The binder covers a largely hydrophobic face of β-sheet, bordered by loops that supply polar and acidic side chains. This surface belongs to a bacterial ChrR-like cupin domain-containing protein, and a 67-residue minibinder lays two helices across it.

Target sequence: MTTTLHRLFGATVLTLLLTATGAYSEPLEASRLTPDELKWVVMPNGVARAYLAGDDKKPGVYAYLARIPANFKNLPHWHPDERVVTVISGTMYIGYGEQFDEGRLKALPAGSFWTEPAKQAHFTWAKTGEVVIYVVGMGPSGTTQVAPAGEKQ

Starting binder: DDVTADGFTKKERRANVRAAMQGVRQMLRRYERKAAAGGPDAEEDRQMAALLRQMLAVLQRMEKKLQ

This is the structural model for those sequences.
Amino acid sequence: MTTTLHRLFGATVLTLLLTATGAYSEPLEASRLTPDELKWVVMPNGVARAYLAGDDKKPGVYAYLARIPANFKNLPHWHPDERVVTVISGTMYIGYGEQFDEGRLKALPAGSFWTEPAKQAHFTWAKTGEVVIYVVGMGPSGTTQVAPAGEKQ
Amino acid sequence: DDVTADGFTKKERRANVRAAMQGVRQMLRRYERKAAAGGPDAEEDRQMAALLRQMLAVLQRMEKKLQ
């Protein structure tokens, strides 16, 4: 009477499956919009935006138009992301620094461009009328206001 | 040549557009190099380059209107 010992092995090579658990950006979708198809949303500060691509509150690239009311001053502030901006219409007055200083403003007419390096403070003024700008950046973005110098004096 | 309310001549606006196009091209080349180098942000770098190409195309049209 012969007892056969069965060795059941699956030497299963346990493949380590890396679960991809990272944030990822949505692919840039194909889009073609006429001016009449833009959806303008007015922000609490009176600036209007129309998104062309993405969402600046989410990871991934974004692009929007902003309509800045005449005489609007955007006091010194910065963004966590690098942004590239062109002027579509009007003239934007822009300076860099932590204090609003009219002497440091440069007038940028339609067709001009400026950069907003990550966390570098800047300020703007729509001094001579409404301005439309085209903003491109890498979300998530945000706006941090710089404390006014007079608040500590 | 028309002069804007801010005193910019057509010639001055054309020069500003050309300078802006050069600046946008430099940023575009930067993101193209970052994307080609690879790494965890390569897809986002490609998408940024695509948006900068659109911005450049807008500026090119503005330049033509200032001829």

The structures and binding effects described here are model predictions, so experiments might show something different.

At the start, binder helix 1 runs past target P109 and F113 toward E82, while helix 2 rests leucines and methionines on the strands around target V84 and V136. Each variant makes one mutation in the parent sequence, meaning the best binder so far, and only a mutation that ranks better is carried forward.

The first variant is Q47->K in helix 2, where the glutamine lies against target L28 and V61. Predicted binding is much weaker. The lysine keeps those contacts and adds hydrogen bonds to target S25 and the E26 backbone, while binder M27 loses contact with target E82. The cost of holding a charge beside hydrophobic residues may outweigh the new bonds.

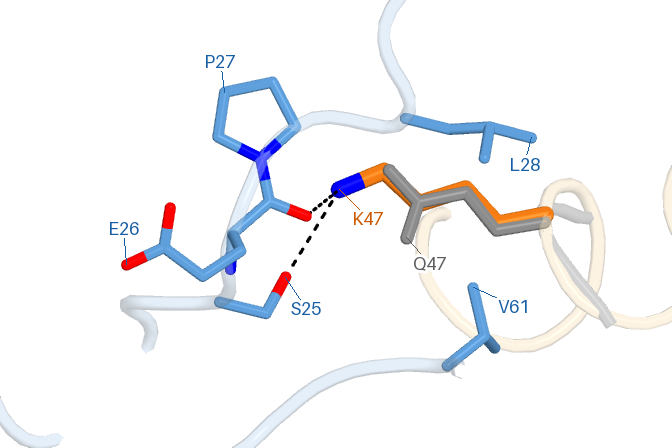
Q47->K, with the old side chain in gray, the new one in orange, and target S25, E26, P27, L28 and V61 in blue. Each close-up shows one of several predicted models, with close polar atoms joined by dashes; the description keeps to bonds found in a majority of the models.

L51->R replaces a helix 2 leucine nestled among target L28, V61, Y62, A63 and V136. This variant ranks far worse. It cannot be placed reliably on the target, probably because arginine would have to bury its charge in a nonpolar hollow.

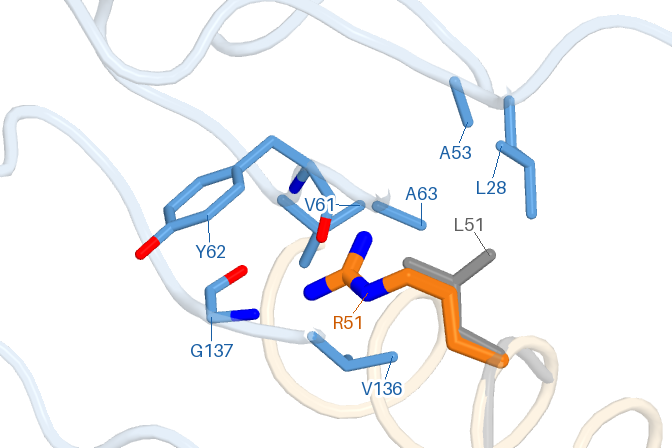
L51->R overlaid on the parent pose, among target L28, V61, Y62, A63 and V136.

Farther along helix 2, M62->G removes a side chain that touches target I88, A110 and G111. The mutation is predicted to be strongly deleterious, and no dependable bound structure emerges. Glycine likely both empties a hydrophobic contact and loosens the helix.

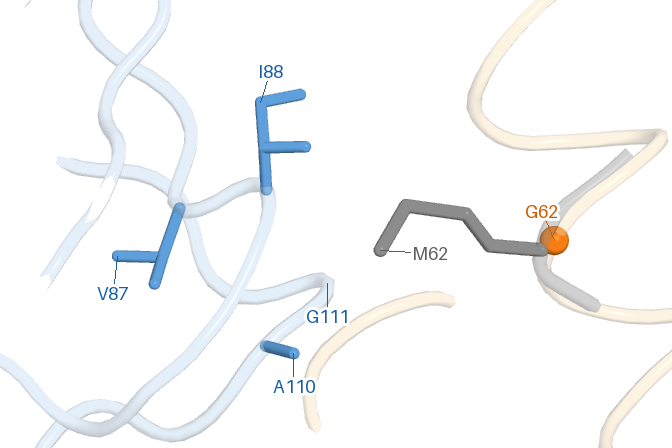
M62->G overlaid on the parent pose, beside target V87, I88, A110 and G111.

G23->A adds a methyl group where helix 1 only grazes target F113. The variant is predicted to bind far worse. Alanine now presses on F113, and binder M27 loses its contact with target E82. Even this small addition may keep the helix from seating closely.

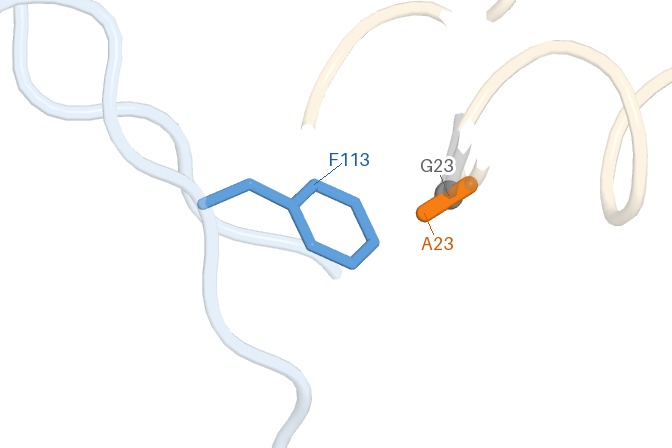
G23->A next to target F113.

G23->N puts a polar amide at that same glancing contact with target F113. It ranks far worse, and its placement is uncertain. Since both a nonpolar and a polar replacement fare badly, lack of room is the simplest inference.

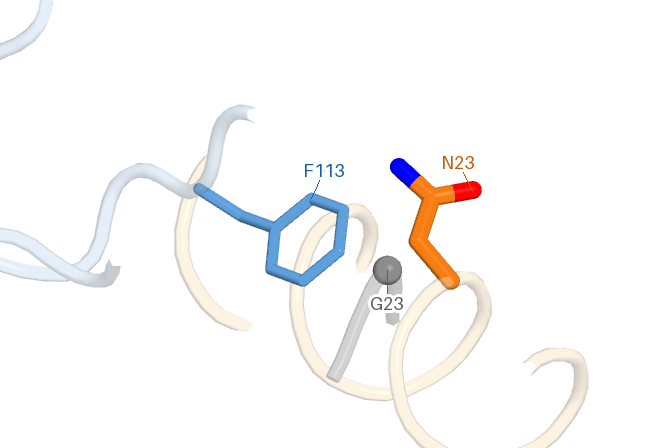
G23->N next to target F113.

L51->M swaps the branched leucine amid target L28, V61, Y62, A63 and V136 for a flexible, unbranched side chain. Predicted binding is weaker. Methionine no longer engages Y62 or A63, and binder M27 parts from target E82. Shape appears to matter in this hollow as well as hydrophobicity.

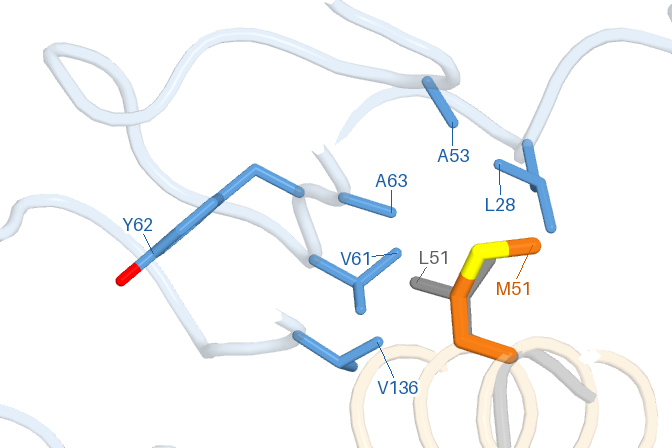
L51->M among target L28, V61, Y62, A63 and V136.

In helix 1, R30->K changes the residue that forms a salt bridge with target E82. The variant ranks better and becomes the parent sequence. Lysine keeps the bridge, while binder L59 loses contact with target T86, so the contacts offer no clear reason for the gain.

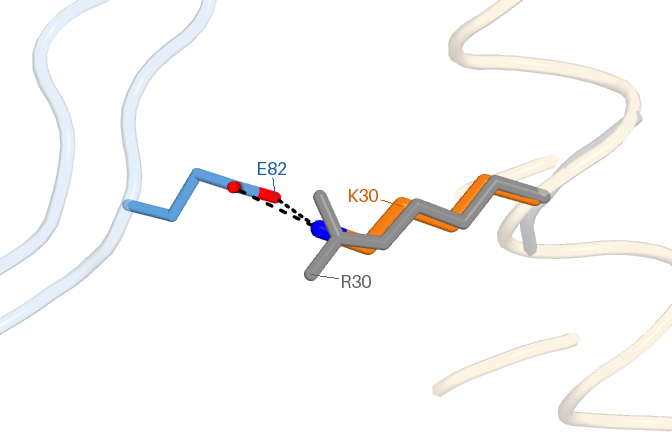
R30->K beside target E82, with the old binder overlaid on the new pose.

D45->Y replaces a helix 2 aspartate that scarcely reaches target M138. This mutation is predicted to be beneficial and joins K30 in the parent sequence. The tyrosine settles against M138, as does binder Y31, while binder V58 and L59 pick up target Y134 and T86, respectively. An aromatic ring is a better partner for methionine than a carboxylate is, and it may help seat the rest of the helix.

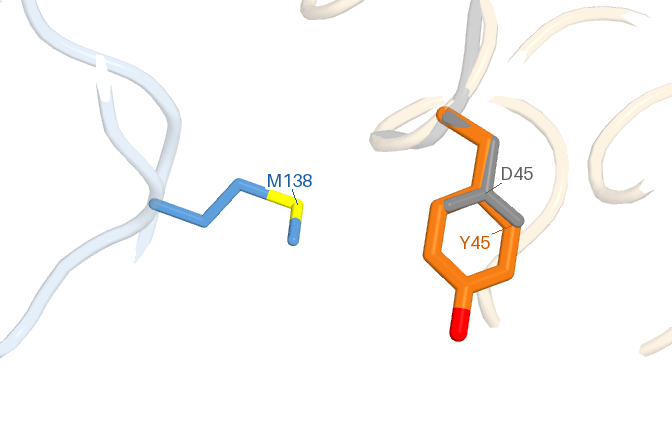
D45->Y beside target M138.

F8->Y adds a hydroxyl to a ring in the binder's N-terminal loop that rests on target A107 and P109. The variant is predicted to bind worse. Tyrosine retains P109 but loses A107, perhaps because the ring shifts to accommodate its polar tip.

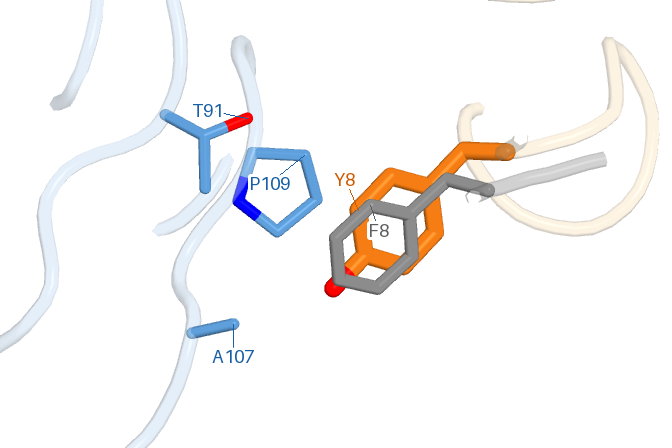
F8->Y near target T91, A107 and P109.

E44->Q removes the charge from a helix 2 glutamate lying against target M138. Predicted binding is essentially unchanged. Glutamine only brushes target G60, V61 and M138, and binder V58 loses target Y134. The negative charge here seems dispensable.

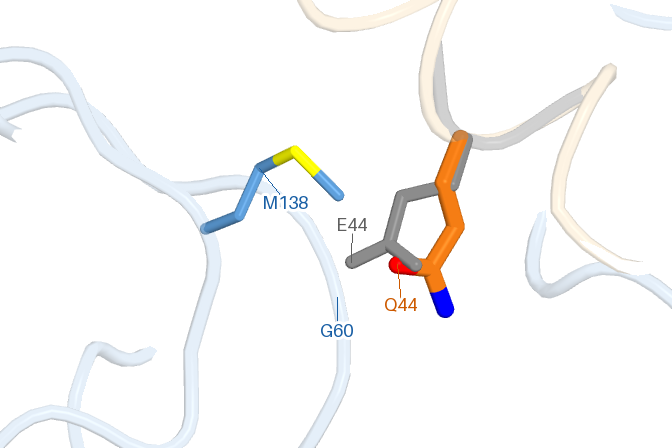
E44->Q near target G60 and M138, with the old binder overlaid on the new pose.

One turn along, M48->T shortens a side chain that stretches over target V136, G137 and M138. The variant ranks far worse, with no trustworthy placement on the target. Threonine is probably too short to cover this stretch of strand, and its β-branching also suits a helix poorly.

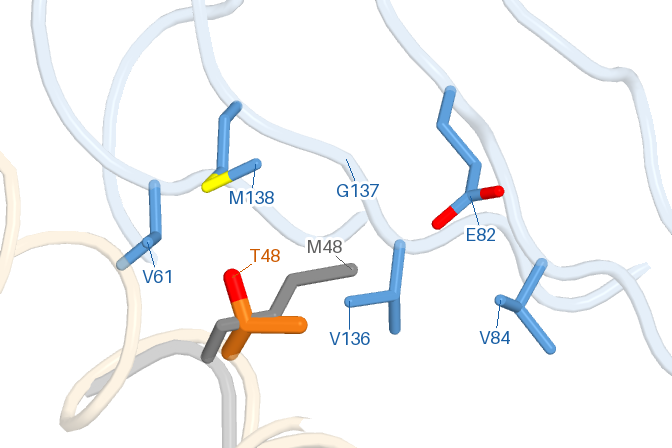
M48->T overlaid on the parent pose, near target V84, V136, G137 and M138.

A20->G removes a helix 1 methyl group that sits on target S112 and F113. Predicted binding is stronger, so G20 enters the parent sequence alongside K30 and Y45. Glycine just skims target G111 and F113; binder N16 gains contact with target P109, and binder D6 loses its packing against target T91. Less bulk may let the helix settle more comfortably, which would agree with the results at binder position 23, one turn away.

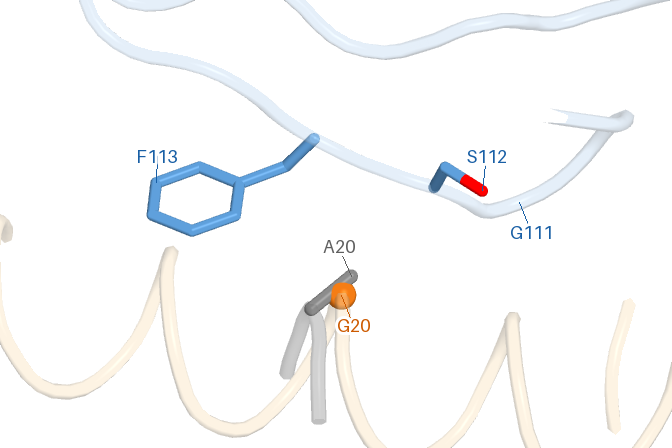
A20->G beside target G111, S112 and F113.

E44->M puts a hydrophobic side chain in place of the glutamate touching target M138. The mutation is predicted to be neutral. Methionine keeps that contact, and binder D6 regains its packing against target T91. With charged, amide and nonpolar residues faring alike, this position probably contributes little.

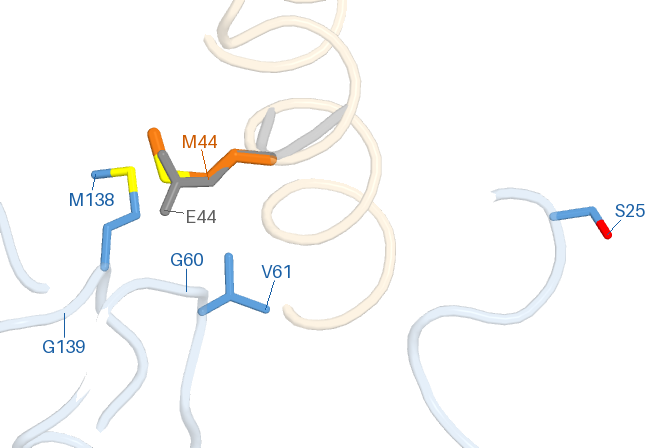
E44->M near target S25, G60, V61, M138 and G139.

G23->A is now made in the parent sequence carrying G20, where binder G23 still lightly touches target F113. Predicted binding is once more much weaker. Alanine again meets F113, and this time binder M27 loses target T115. Removing the nearby methyl apparently makes no room for one here.

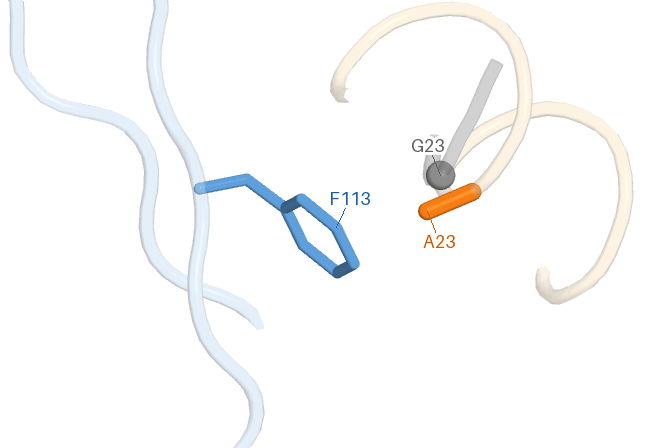
G23->A in the updated parent sequence, beside target F113.

Q26->R alters a helix 1 glutamine that has no consistent contact with the target. The variant ranks about the same. Arginine reaches target F113 only marginally, and presumably stays mostly in solvent.

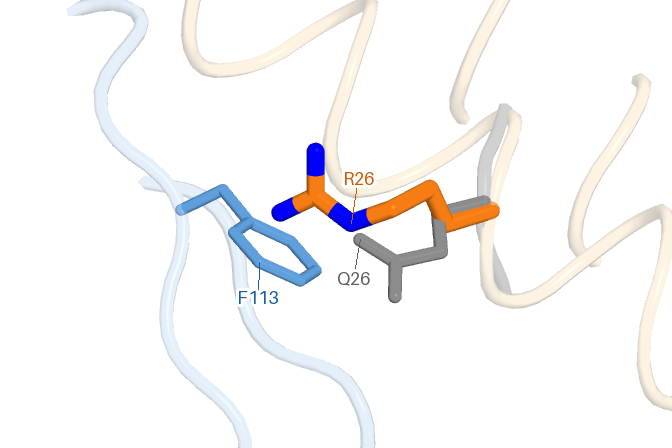
Q26->R near target F113.

K30->R restores the original residue at the salt bridge with target E82. The reversal is predicted to be neutral, so lysine stays. Arginine forms the bridge too, while binder M27 loses contact with E82. Lysine's earlier advantage may therefore depend on the surrounding sequence. Losing the M27 contact also seems insufficient by itself to explain the earlier setbacks.

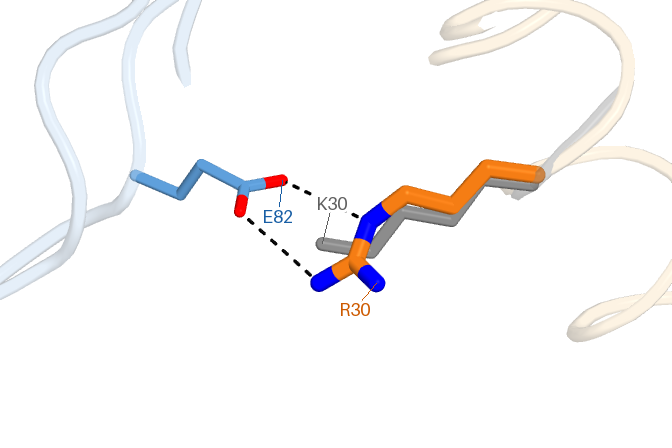
K30->R beside target E82.

Early in helix 1, R13->Q replaces an arginine in faint contact with target A110. Predicted binding hardly moves. Glutamine touches A110 just as lightly, and binder M27 gains contact with target F113. This peripheral charge appears to matter little.

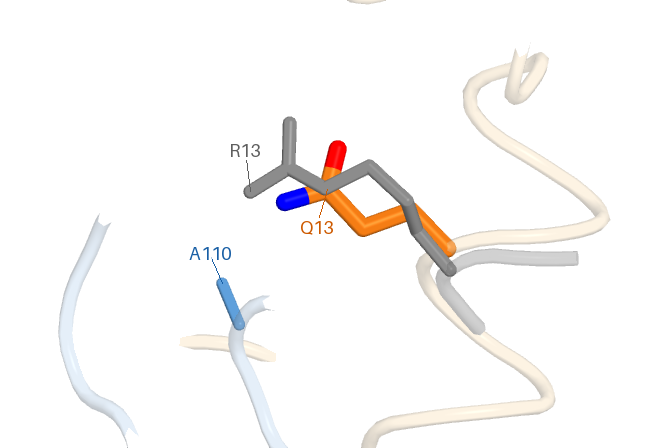
R13->Q near target A110.

L51->F brings an aromatic ring to the leucine's site among target L28, V61, Y62, A63 and V136. The variant ranks worse. Phenylalanine reaches target A53 but gives up Y62, and binder Y31, V58 and L59 lose target M138, Y134 and T86, respectively. The larger ring may prop the binder away from the sheet.

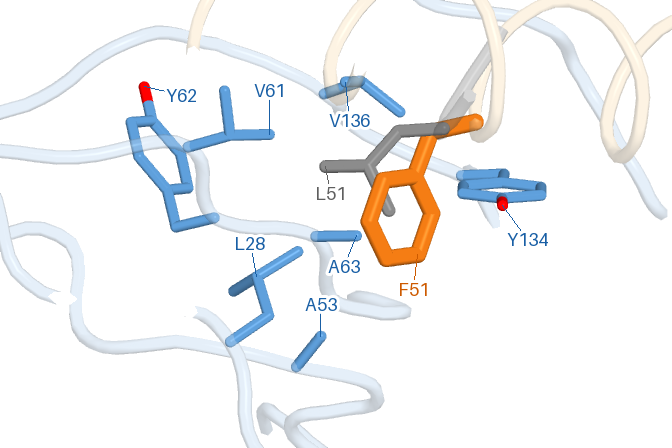
L51->F among target L28, A53, V61, Y62, A63, Y134 and V136.

The best design overall combines A20->G, R30->K and D45->Y. It is predicted to bind far better than the starting binder, and its interface is modelled with confidence.

Final binder: DDVTADGFTKKERRANVRAGMQGVRQMLRKYERKAAAGGPDAEEYRQMAALLRQMLAVLQRMEKKLQ

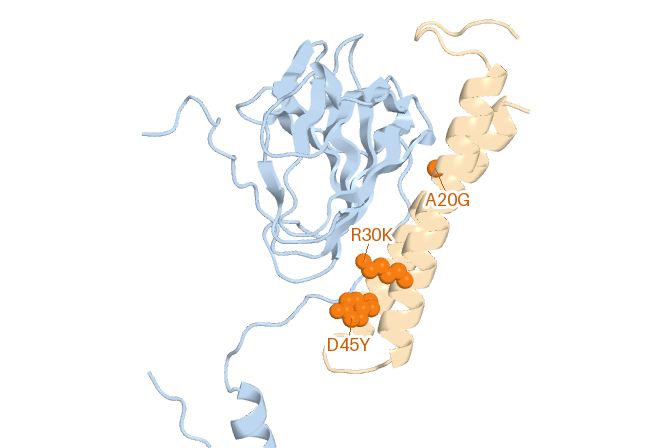
The final complex, with the target in pale blue, the binder in pale orange, and the side chains that differ from the start as orange spheres.

Against this target, the predictions favor a closely fitted hydrophobic stripe on binder helix 2. Position 51 prefers leucine over methionine, phenylalanine and especially arginine in the hollow around target V61, A63 and V136. Long nonpolar side chains suit binder positions 48 and 62, where methionines cover target V136 to M138 and I88, respectively. Tyrosine at binder position 45 extends the stripe over target M138. Binder L52, M55, V58 and L59 complete the modelled surface, though no variant tests them.

On helix 1, the predictions favor glycine at positions 20 and 23, where the binder passes over target F113. Either lysine or arginine at binder position 30 pairs with target E82, and in the preceding loop binder F8 is preferred to tyrosine beside target P109. Binder positions 13, 26 and 44 tolerate the replacements tried. The changes to avoid in the binder are adding a side chain at position 23, placing a positive charge at 47 or 51, and cutting back the methionines at 48 and 62.